Biochemist: The target is an NlpC/P60 domain-containing protein from metagenomes, possibly just one domain of it, and the binder is an antibody Fv.

Target sequence: MGNEDLRFTAIEIAWKTYGLPYIWGGDDAVQGFDCSGLVVEVLKSVGLLPDGDWTAAGLWTRFESKQVFQAKPGCLVFWETSAGYVRHVEICIGDGLSIGASGGGRNVKSRADAIAHNAFVKIRPIGGRGHVKGYLDPFKEV

Starting heavy chain (HC) and light chain (LC): VH: EVQLVQSGAEVKKPGASVKVSCKASGYTFTTDNIHWVRQAPGQGLEWMGRIHPKSGNTNYAQKFQGRVTMTRDTSISTAYMELSRLRSDDTAVYYCARLDLIYWGQGTLVTVSS VL: QSVLTQPPSVSEAPRQRVTISCSGSSSNDNIVNVHWYQQLPGKAPKLLIYYYTQRPAGVSDRFSGSKSGTSASLAISGLQSEDEADYYCAALDRSLEIHVFGGGTKLTVL

A model of the two together, with the target as the first chain:
Amino acid sequence: MGNEDLRFTAIEIAWKTYGLPYIWGGDDAVQGFDCSGLVVEVLKSVGLLPDGDWTAAGLWTRFESKQVFQAKPGCLVFWETSAGYVRHVEICIGDGLSIGASGGGRNVKSRADAIAHNAFVKIRPIGGRGHVKGYLDPFKEV
Amino acid sequence: EVQLVQSGAEVKKPGASVKVSCKASGYTFTTDNIHWVRQAPGQGLEWMGRIHPKSGNTNYAQKFQGRVTMTRDTSISTAYMELSRLRSDDTAVYYCARLDLIYWGQGTLVTVSS
Amino acid sequence: QSVLTQPPSVSEAPRQRVTISCSGSSSNDNIVNVHWYQQLPGKAPKLLIYYYTQRPAGVSDRFSGSKSGTSASLAISGLQSEDEADYYCAALDRSLEIHVFGGGTKLTVL
């Protein structure tokens, strides 16, 4: 039976955040891109991530054994710099789309900042947004 | 399990080159950088550079630019570090590491002496 | 040129707590992704803490990490003689895309 019920729940939780302002946290703001906070909150809500301060690179490290090669719903998609360093993470929702927080840069630290900088949870195509490092499936049975 | 297994100890003379190998297993070799780090006797840890196995792109610490070459063979999941024009202060344990320096090989002692 | 600064040595009595700091220059916001390593005499470095706070399986919960601004700290509680070692931090300079180690801290348990 695996974690398929949790996968569905996580995707529903992520969808419920669509269009909400999002406040940056942690050290995943390389080049002012989105934080990992949405992914962290979703994964904690379904019990797949313990408490702690998590970065996108930390999430890659945590789930490295669960690599997959397709953008399956519930997977995490990671983007990298040209040097291969993790710079951003979102949740795949199917059909080549992902959901994640974007906008505003690393100075978005409050709700007012998020509104002022258009830092919202968005759904976007995975393609055309820089170099994809890979996909990790937190729900994959090892 | 993730493993990085390095080639055995080497003894070299000044002016020679050494090539250390690092064979990876337990993960998809092409997804993250392989780094090289050394530690001379009684000294601290020193980052030498990294290679991205998929592209072959490298970045070397300035100190080693011109003497170090990092390569890989993706068909056997192996990374290599070659250090040329060896001198006695290159005597050190050389480590490979992956995943932002999280997983390390066992180390390779290179001794440079006449 | 990126630099990570650690105190060269720290000491404390058995069963007490010690902290070791790791910081980049005050003007360098590019130091990220701090890891901590323990090196016992004659041994290879061992990962204690990754990404500031995360402890690998098999590492005692007497070891903990924290972050404050651009600085990171390693804390060791319940000090034992076996904790005498060199401790290193490492980080990524994200603008130069290079890795840097701190100079190491020798811990003595008195």

Which part of the target is involved?

Structural biologist: The site combines helical residues A57, G58, W60 and T61, strand residues E80 and K133, and loops carrying W54, E64, Q67, R106 and T81 through Y85. Numbering is sequential along each chain, and antibody residues are marked HC or LC. Every structure and binding effect here is a computational prediction, with no experimental measurement behind it.

Biochemist: What does LC Q54N do in the first trial?

Structural biologist: It makes neither a better nor a poorer predicted binder, so the starting design remains the current lead. This CDR-L2 residue rests against target W54 either way. Asparagine keeps the amide and is one carbon shorter, which the contact seems to tolerate.

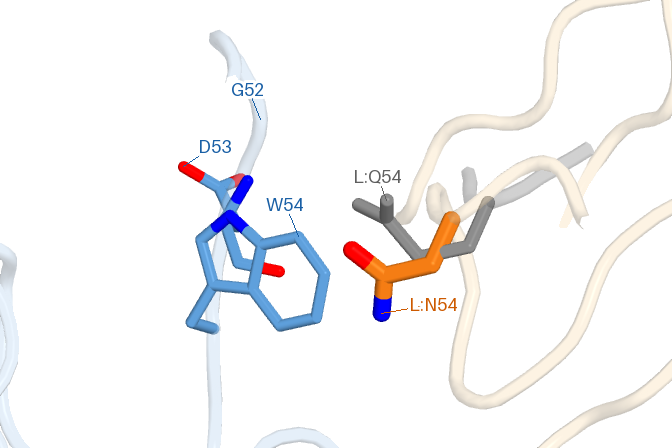
LC Q54N beside target G52, D53 and W54, with the old side chain gray, the new one orange and target residues blue. The close-ups each come from a single predicted structure, whose polar contacts are dashed; the text goes by what most predictions agree on, which may be fewer bonds.

Biochemist: And LC Y50L?

Structural biologist: That is a far poorer predicted binder and is dropped. The framework tyrosine lies against target T61, whereas the leucine variant has no reliable placement on the target. A broad, flat ring may cover this part of the helix in a way a branched chain cannot.

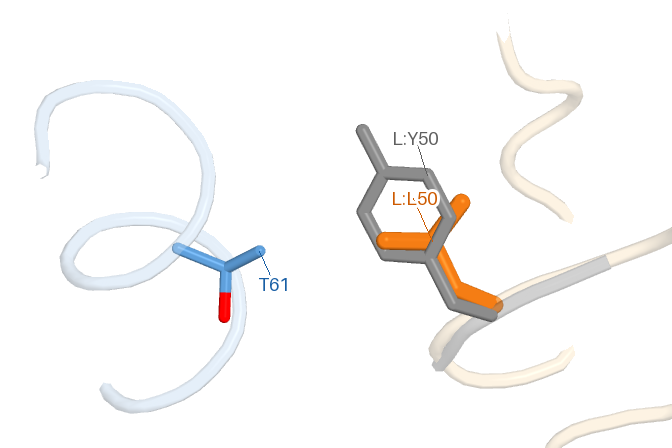
LC Y50L near target T61, with the variant overlaid on the earlier pose.

Biochemist: How does HC H52Y fare?

Structural biologist: It gives a better predicted binder and becomes the current lead. The CDR-H2 histidine only grazes target E80, A83 and G84. Tyrosine packs against all three and hydrogen-bonds to E80, so its longer reach and hydroxyl probably suit this surface. HC K54 also gains a salt bridge with E80, although HC Y103 loses its hydrogen bond to target E64.

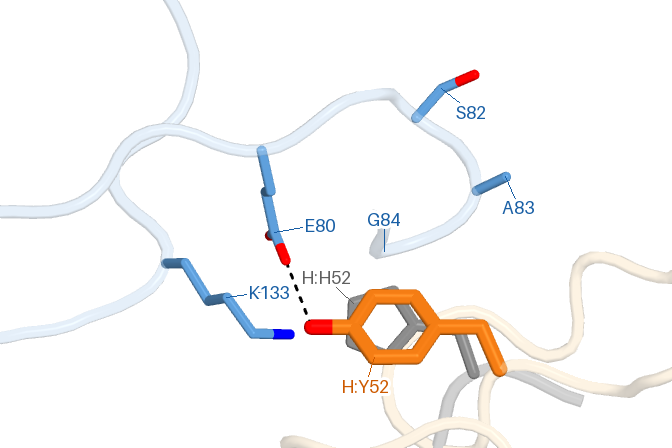
HC H52Y with target E80, S82, A83, G84 and K133.

Biochemist: What about HC R50G, in the same loop?

Structural biologist: The result is a much poorer predicted binder, which is not kept. Arginine packs against target A83, and with glycine no convincing complex emerges. Removing the side chain takes away that contact and may also loosen CDR-H2.

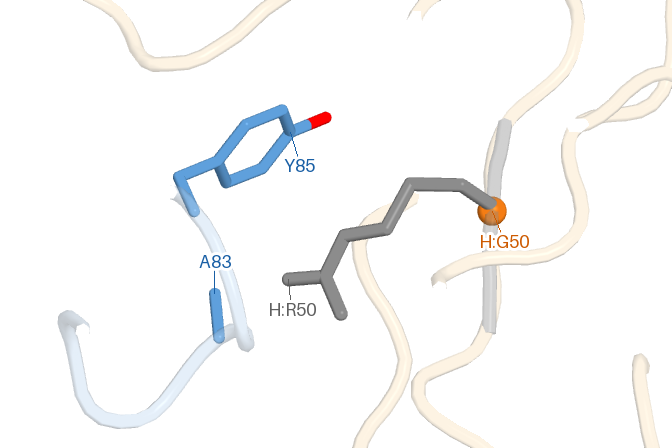
HC R50G near target A83 and Y85, superimposed on the earlier pose.

Biochemist: What happens with HC S55T and LC L92F together?

Structural biologist: The pair makes a poorer predicted binder, so the current lead stays. HC 55 only brushes target S82 as serine or threonine, and LC 92, in CDR-L3, sits against target Y85 as leucine or phenylalanine. Both side chains grow without finding new partners, but the contacts do not explain the decline or show which is responsible.

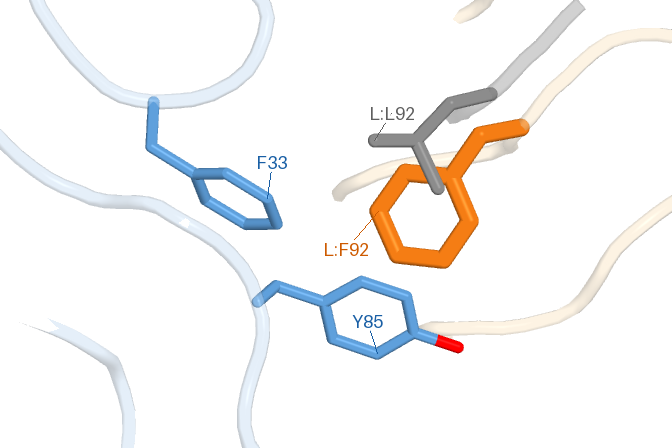
LC L92F with target F33 and Y85.

Biochemist: And LC H99D?

Structural biologist: This variant is a far poorer predicted binder and is set aside. The CDR-L3 histidine both packs against target Y85 and hydrogen-bonds to it, while the aspartate variant cannot be positioned with confidence. A short carboxylate is probably a weak substitute for a ring here, and it adds negative charge near LC E97.

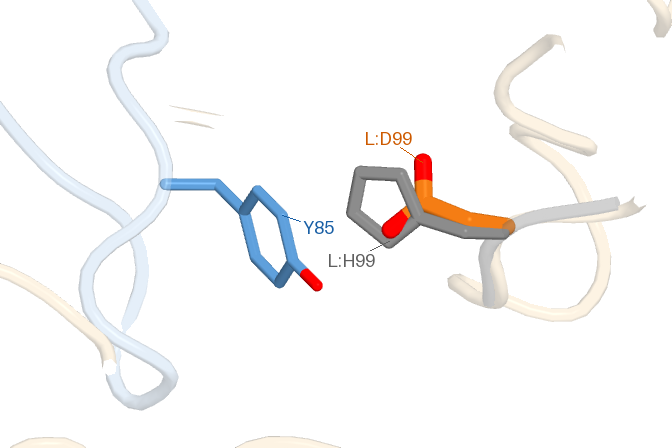
LC H99D near target Y85, with the variant placed on the earlier pose.

Biochemist: What comes of HC Y52R?

Structural biologist: A much poorer predicted binder, so tyrosine stays. Arginine could in principle pair with target E80, but the model finds no dependable binding arrangement. Tyrosine's hydrogen bond to E80 and its packing over E80, A83 and G84 apparently offer something that a flexible positive side chain does not.

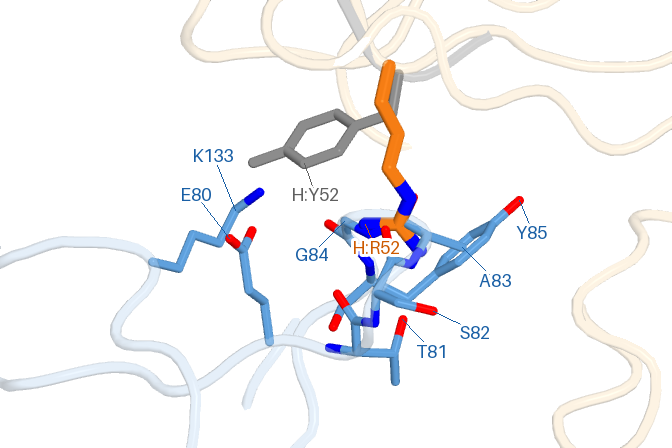
HC Y52R overlaid on the earlier pose, with target E80 through Y85 and K133.

Biochemist: Does HC N57T change anything?

Structural biologist: It is about as good a predicted binder as the current lead and is not adopted. The CDR-H2 asparagine skims target S82 and A83, and threonine skims only S82. Exchanging small polar residues at the rim seems to matter little.

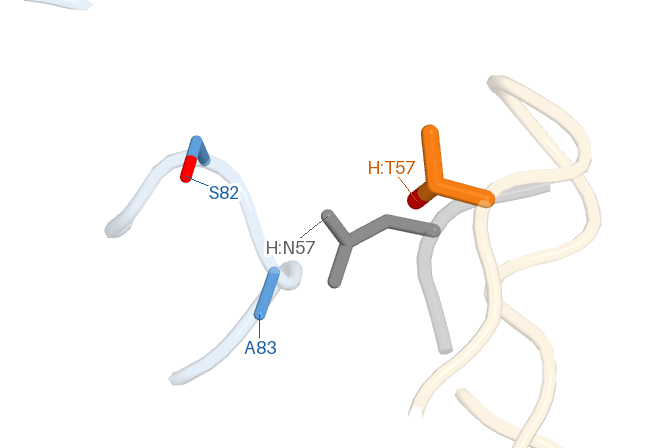
HC N57T beside target S82 and A83.

Biochemist: How about HC R50Y with HC D100I?

Structural biologist: Together they yield a poorer predicted binder, and neither is kept. Arginine's packing against target A83 gives way to a tyrosine that just grazes A83 and Y85. In CDR-H3, HC 100 trades faint contact with target A57 and Y85 for faint contact with T61, and HC L99 stops packing against T61.

Elsewhere, HC T31 packs against target W60, HC D32 hydrogen-bonds to W60, and HC K54 hydrogen-bonds to the target V132 backbone. These gains seem not to repay the losses, though the two mutations cannot be separated here.

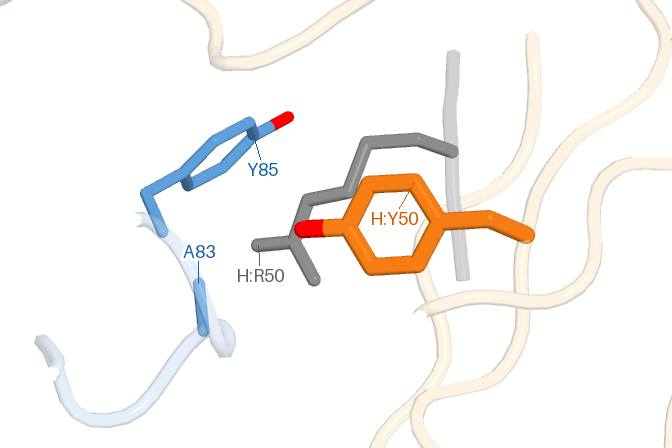
HC R50Y with target A83 and Y85.

Biochemist: What does LC Q54N do now that the current lead carries HC H52Y?

Structural biologist: This time it produces a better predicted binder, which becomes the current lead. Both glutamine and asparagine still rest against target W54, so the contacts do not explain the gain. The difference from the first trial could reflect the changed background or variability in the prediction.

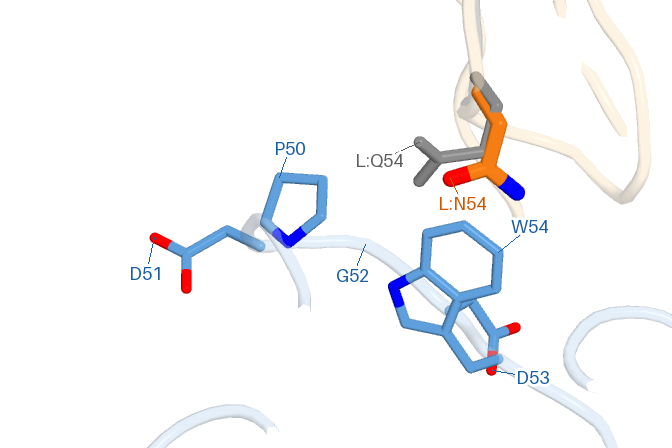
LC Q54N alongside target P50, D51, G52, D53 and W54.

Biochemist: And HC T31V with LC Y52N?

Structural biologist: That combination is a better predicted binder, and both mutations join the current lead. HC 31, in CDR-H1, hydrogen-bonds to target K133 through its backbone, so valine keeps the bond while replacing a hydroxyl with a methyl. In CDR-L2, the tyrosine hardly reaches target D53, and asparagine has no lasting contact. No new interaction accounts for the improvement, and neither mutation can be credited alone.

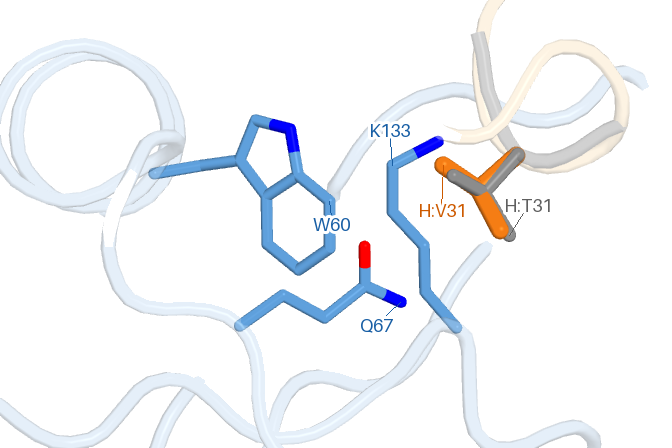
HC T31V with target W60, Q67 and K133.

Biochemist: What follows from HC T28V plus HC R98Y?

Structural biologist: They make a far poorer predicted binder and are discarded. The CDR-H1 threonine hydrogen-bonds to target Q67, but valine, lacking a hydroxyl, only brushes it. The CDR-H3 arginine forms a salt bridge with target E64, which neutral tyrosine scarcely meets. LC H99 also stops packing against target Y85. Losing two polar anchors plausibly explains the drop, though their shares are unknown.

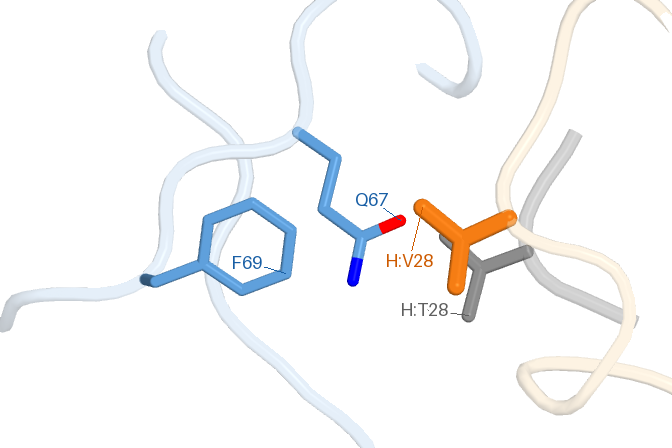
HC T28V beside target Q67 and F69.

Biochemist: What about LC N30D?

Structural biologist: It is no better or poorer a predicted binder to speak of, so the current lead stands. Neither side chain at this CDR-L1 position holds a contact with the target. Although target R106 is in the area, the added negative charge finds no stable partner.

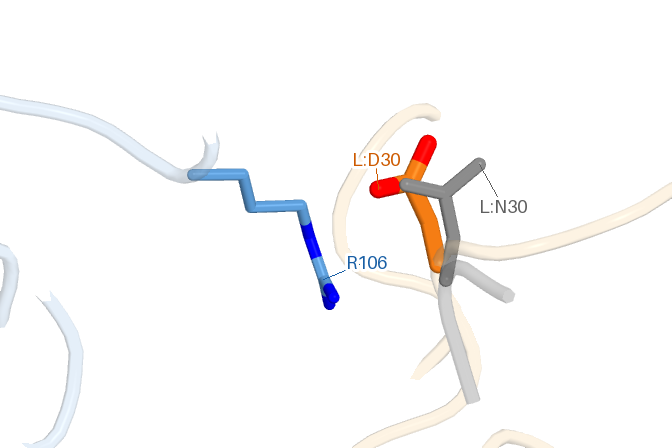
LC N30D and target R106.

Biochemist: How does HC R50Y do on its own?

Structural biologist: Alone, it gives a much poorer predicted binder and is not retained. Tyrosine packs against target A83, as arginine does, and adds Y85. However, LC D29 loses its salt bridge with target R106, and LC Y51 loses its hydrogen bond to target T61. An unfavorable closeness of positive charges, LC R94 and target R106, also disappears. The ring may shift how the whole Fv sits, costing more than it gains locally.

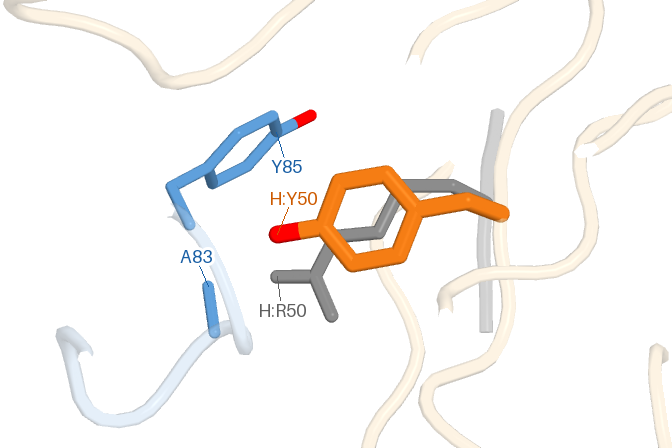
HC R50Y next to target A83 and Y85.

Biochemist: And HC L99F with LC Y51F?

Structural biologist: A poorer predicted binder results, leaving the current lead in place. HC 99 moves from packing against target T61 and E64 to W60 and E64. LC 51, in CDR-L2, still covers target A57 and G58, but its packing and hydrogen bond with T61 are gone.

HC Y103 gains packing and a hydrogen bond with target E64, and LC T53 bonds to the target D53 backbone, while LC E97 loses its bond to target T81. Both mutated residues let go of T61, a likely cause that cannot be pinned on either one.

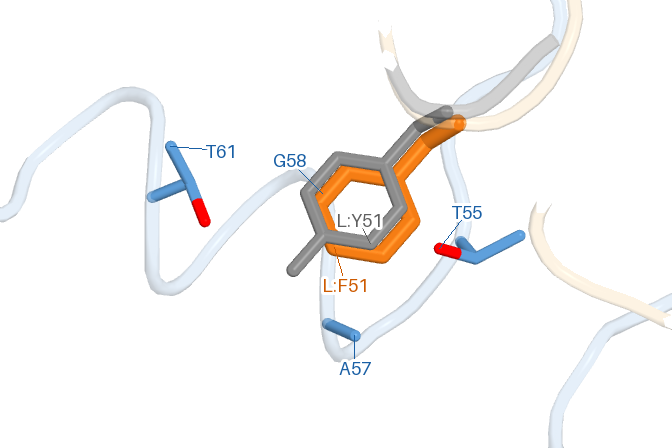
LC Y51F with target T55, A57, G58 and T61.

Biochemist: What do HC Y52W and HC Y103G do together?

Structural biologist: The double mutant is a far poorer predicted binder and is not carried forward. Tryptophan keeps the packing against target E80, A83 and G84 and adds S82, but loses the E80 hydrogen bond. At the end of CDR-H3, glycine gives up tyrosine's slight contact with target E64 and may make the loop floppier.

HC D32 gains a hydrogen bond to target W60 and a salt bridge with K133, and LC T53 bonds to the target D53 backbone. Yet LC Y51 loses its hold on target T61, and LC E97 its bond to T81. Either mutation could drive this rearrangement.

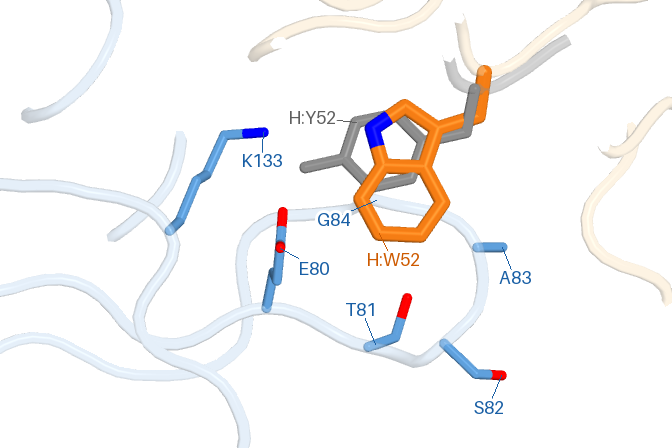
HC Y52W with target E80 through G84 and K133.

Biochemist: Which design is best overall?

Structural biologist: The one carrying HC T31V, HC H52Y, LC Y52N and LC Q54N. It is a far better predicted binder than the start, although its modelled interface is only moderately confident.

Final sequences: VH: EVQLVQSGAEVKKPGASVKVSCKASGYTFTVDNIHWVRQAPGQGLEWMGRIYPKSGNTNYAQKFQGRVTMTRDTSISTAYMELSRLRSDDTAVYYCARLDLIYWGQGTLVTVSS VL: QSVLTQPPSVSEAPRQRVTISCSGSSSNDNIVNVHWYQQLPGKAPKLLIYYNTNRPAGVSDRFSGSKSGTSASLAISGLQSEDEADYYCAALDRSLEIHVFGGGTKLTVL

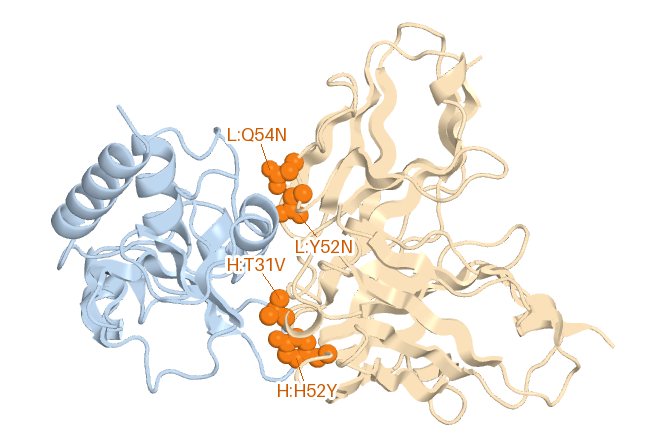
The whole final complex, with the target pale blue, the binder pale orange and side chains that differ from the start as orange spheres.

Biochemist: So what does this target want from a binder?

Structural biologist: The predictions favor tyrosine at HC 52, covering target E80, A83 and G84 and hydrogen-bonding to E80, with HC K54 supplying a salt bridge. Beside it, they favor arginine at HC 50 against target A83, whose backbone bonds to HC N33. Target T61 is best surrounded by aromatic LC Y50 and Y51 and aliphatic HC L99 and I102. Target Y85 is met by LC L92, E97 and H99, the histidine offering both a ring and a hydrogen bond.

The favored design also keeps HC R98 paired with target E64, HC T28 with Q67, and LC D29 with R106. It has valine at HC 31 and asparagines at LC 52 and 54, for reasons the contacts leave unclear.

The predictions argue against glycine or tyrosine at HC 50, arginine at HC 52, leucine at LC 50 and aspartate at LC 99. They also discourage combinations that gain new contacts while weakening the hold on target T61 or E80.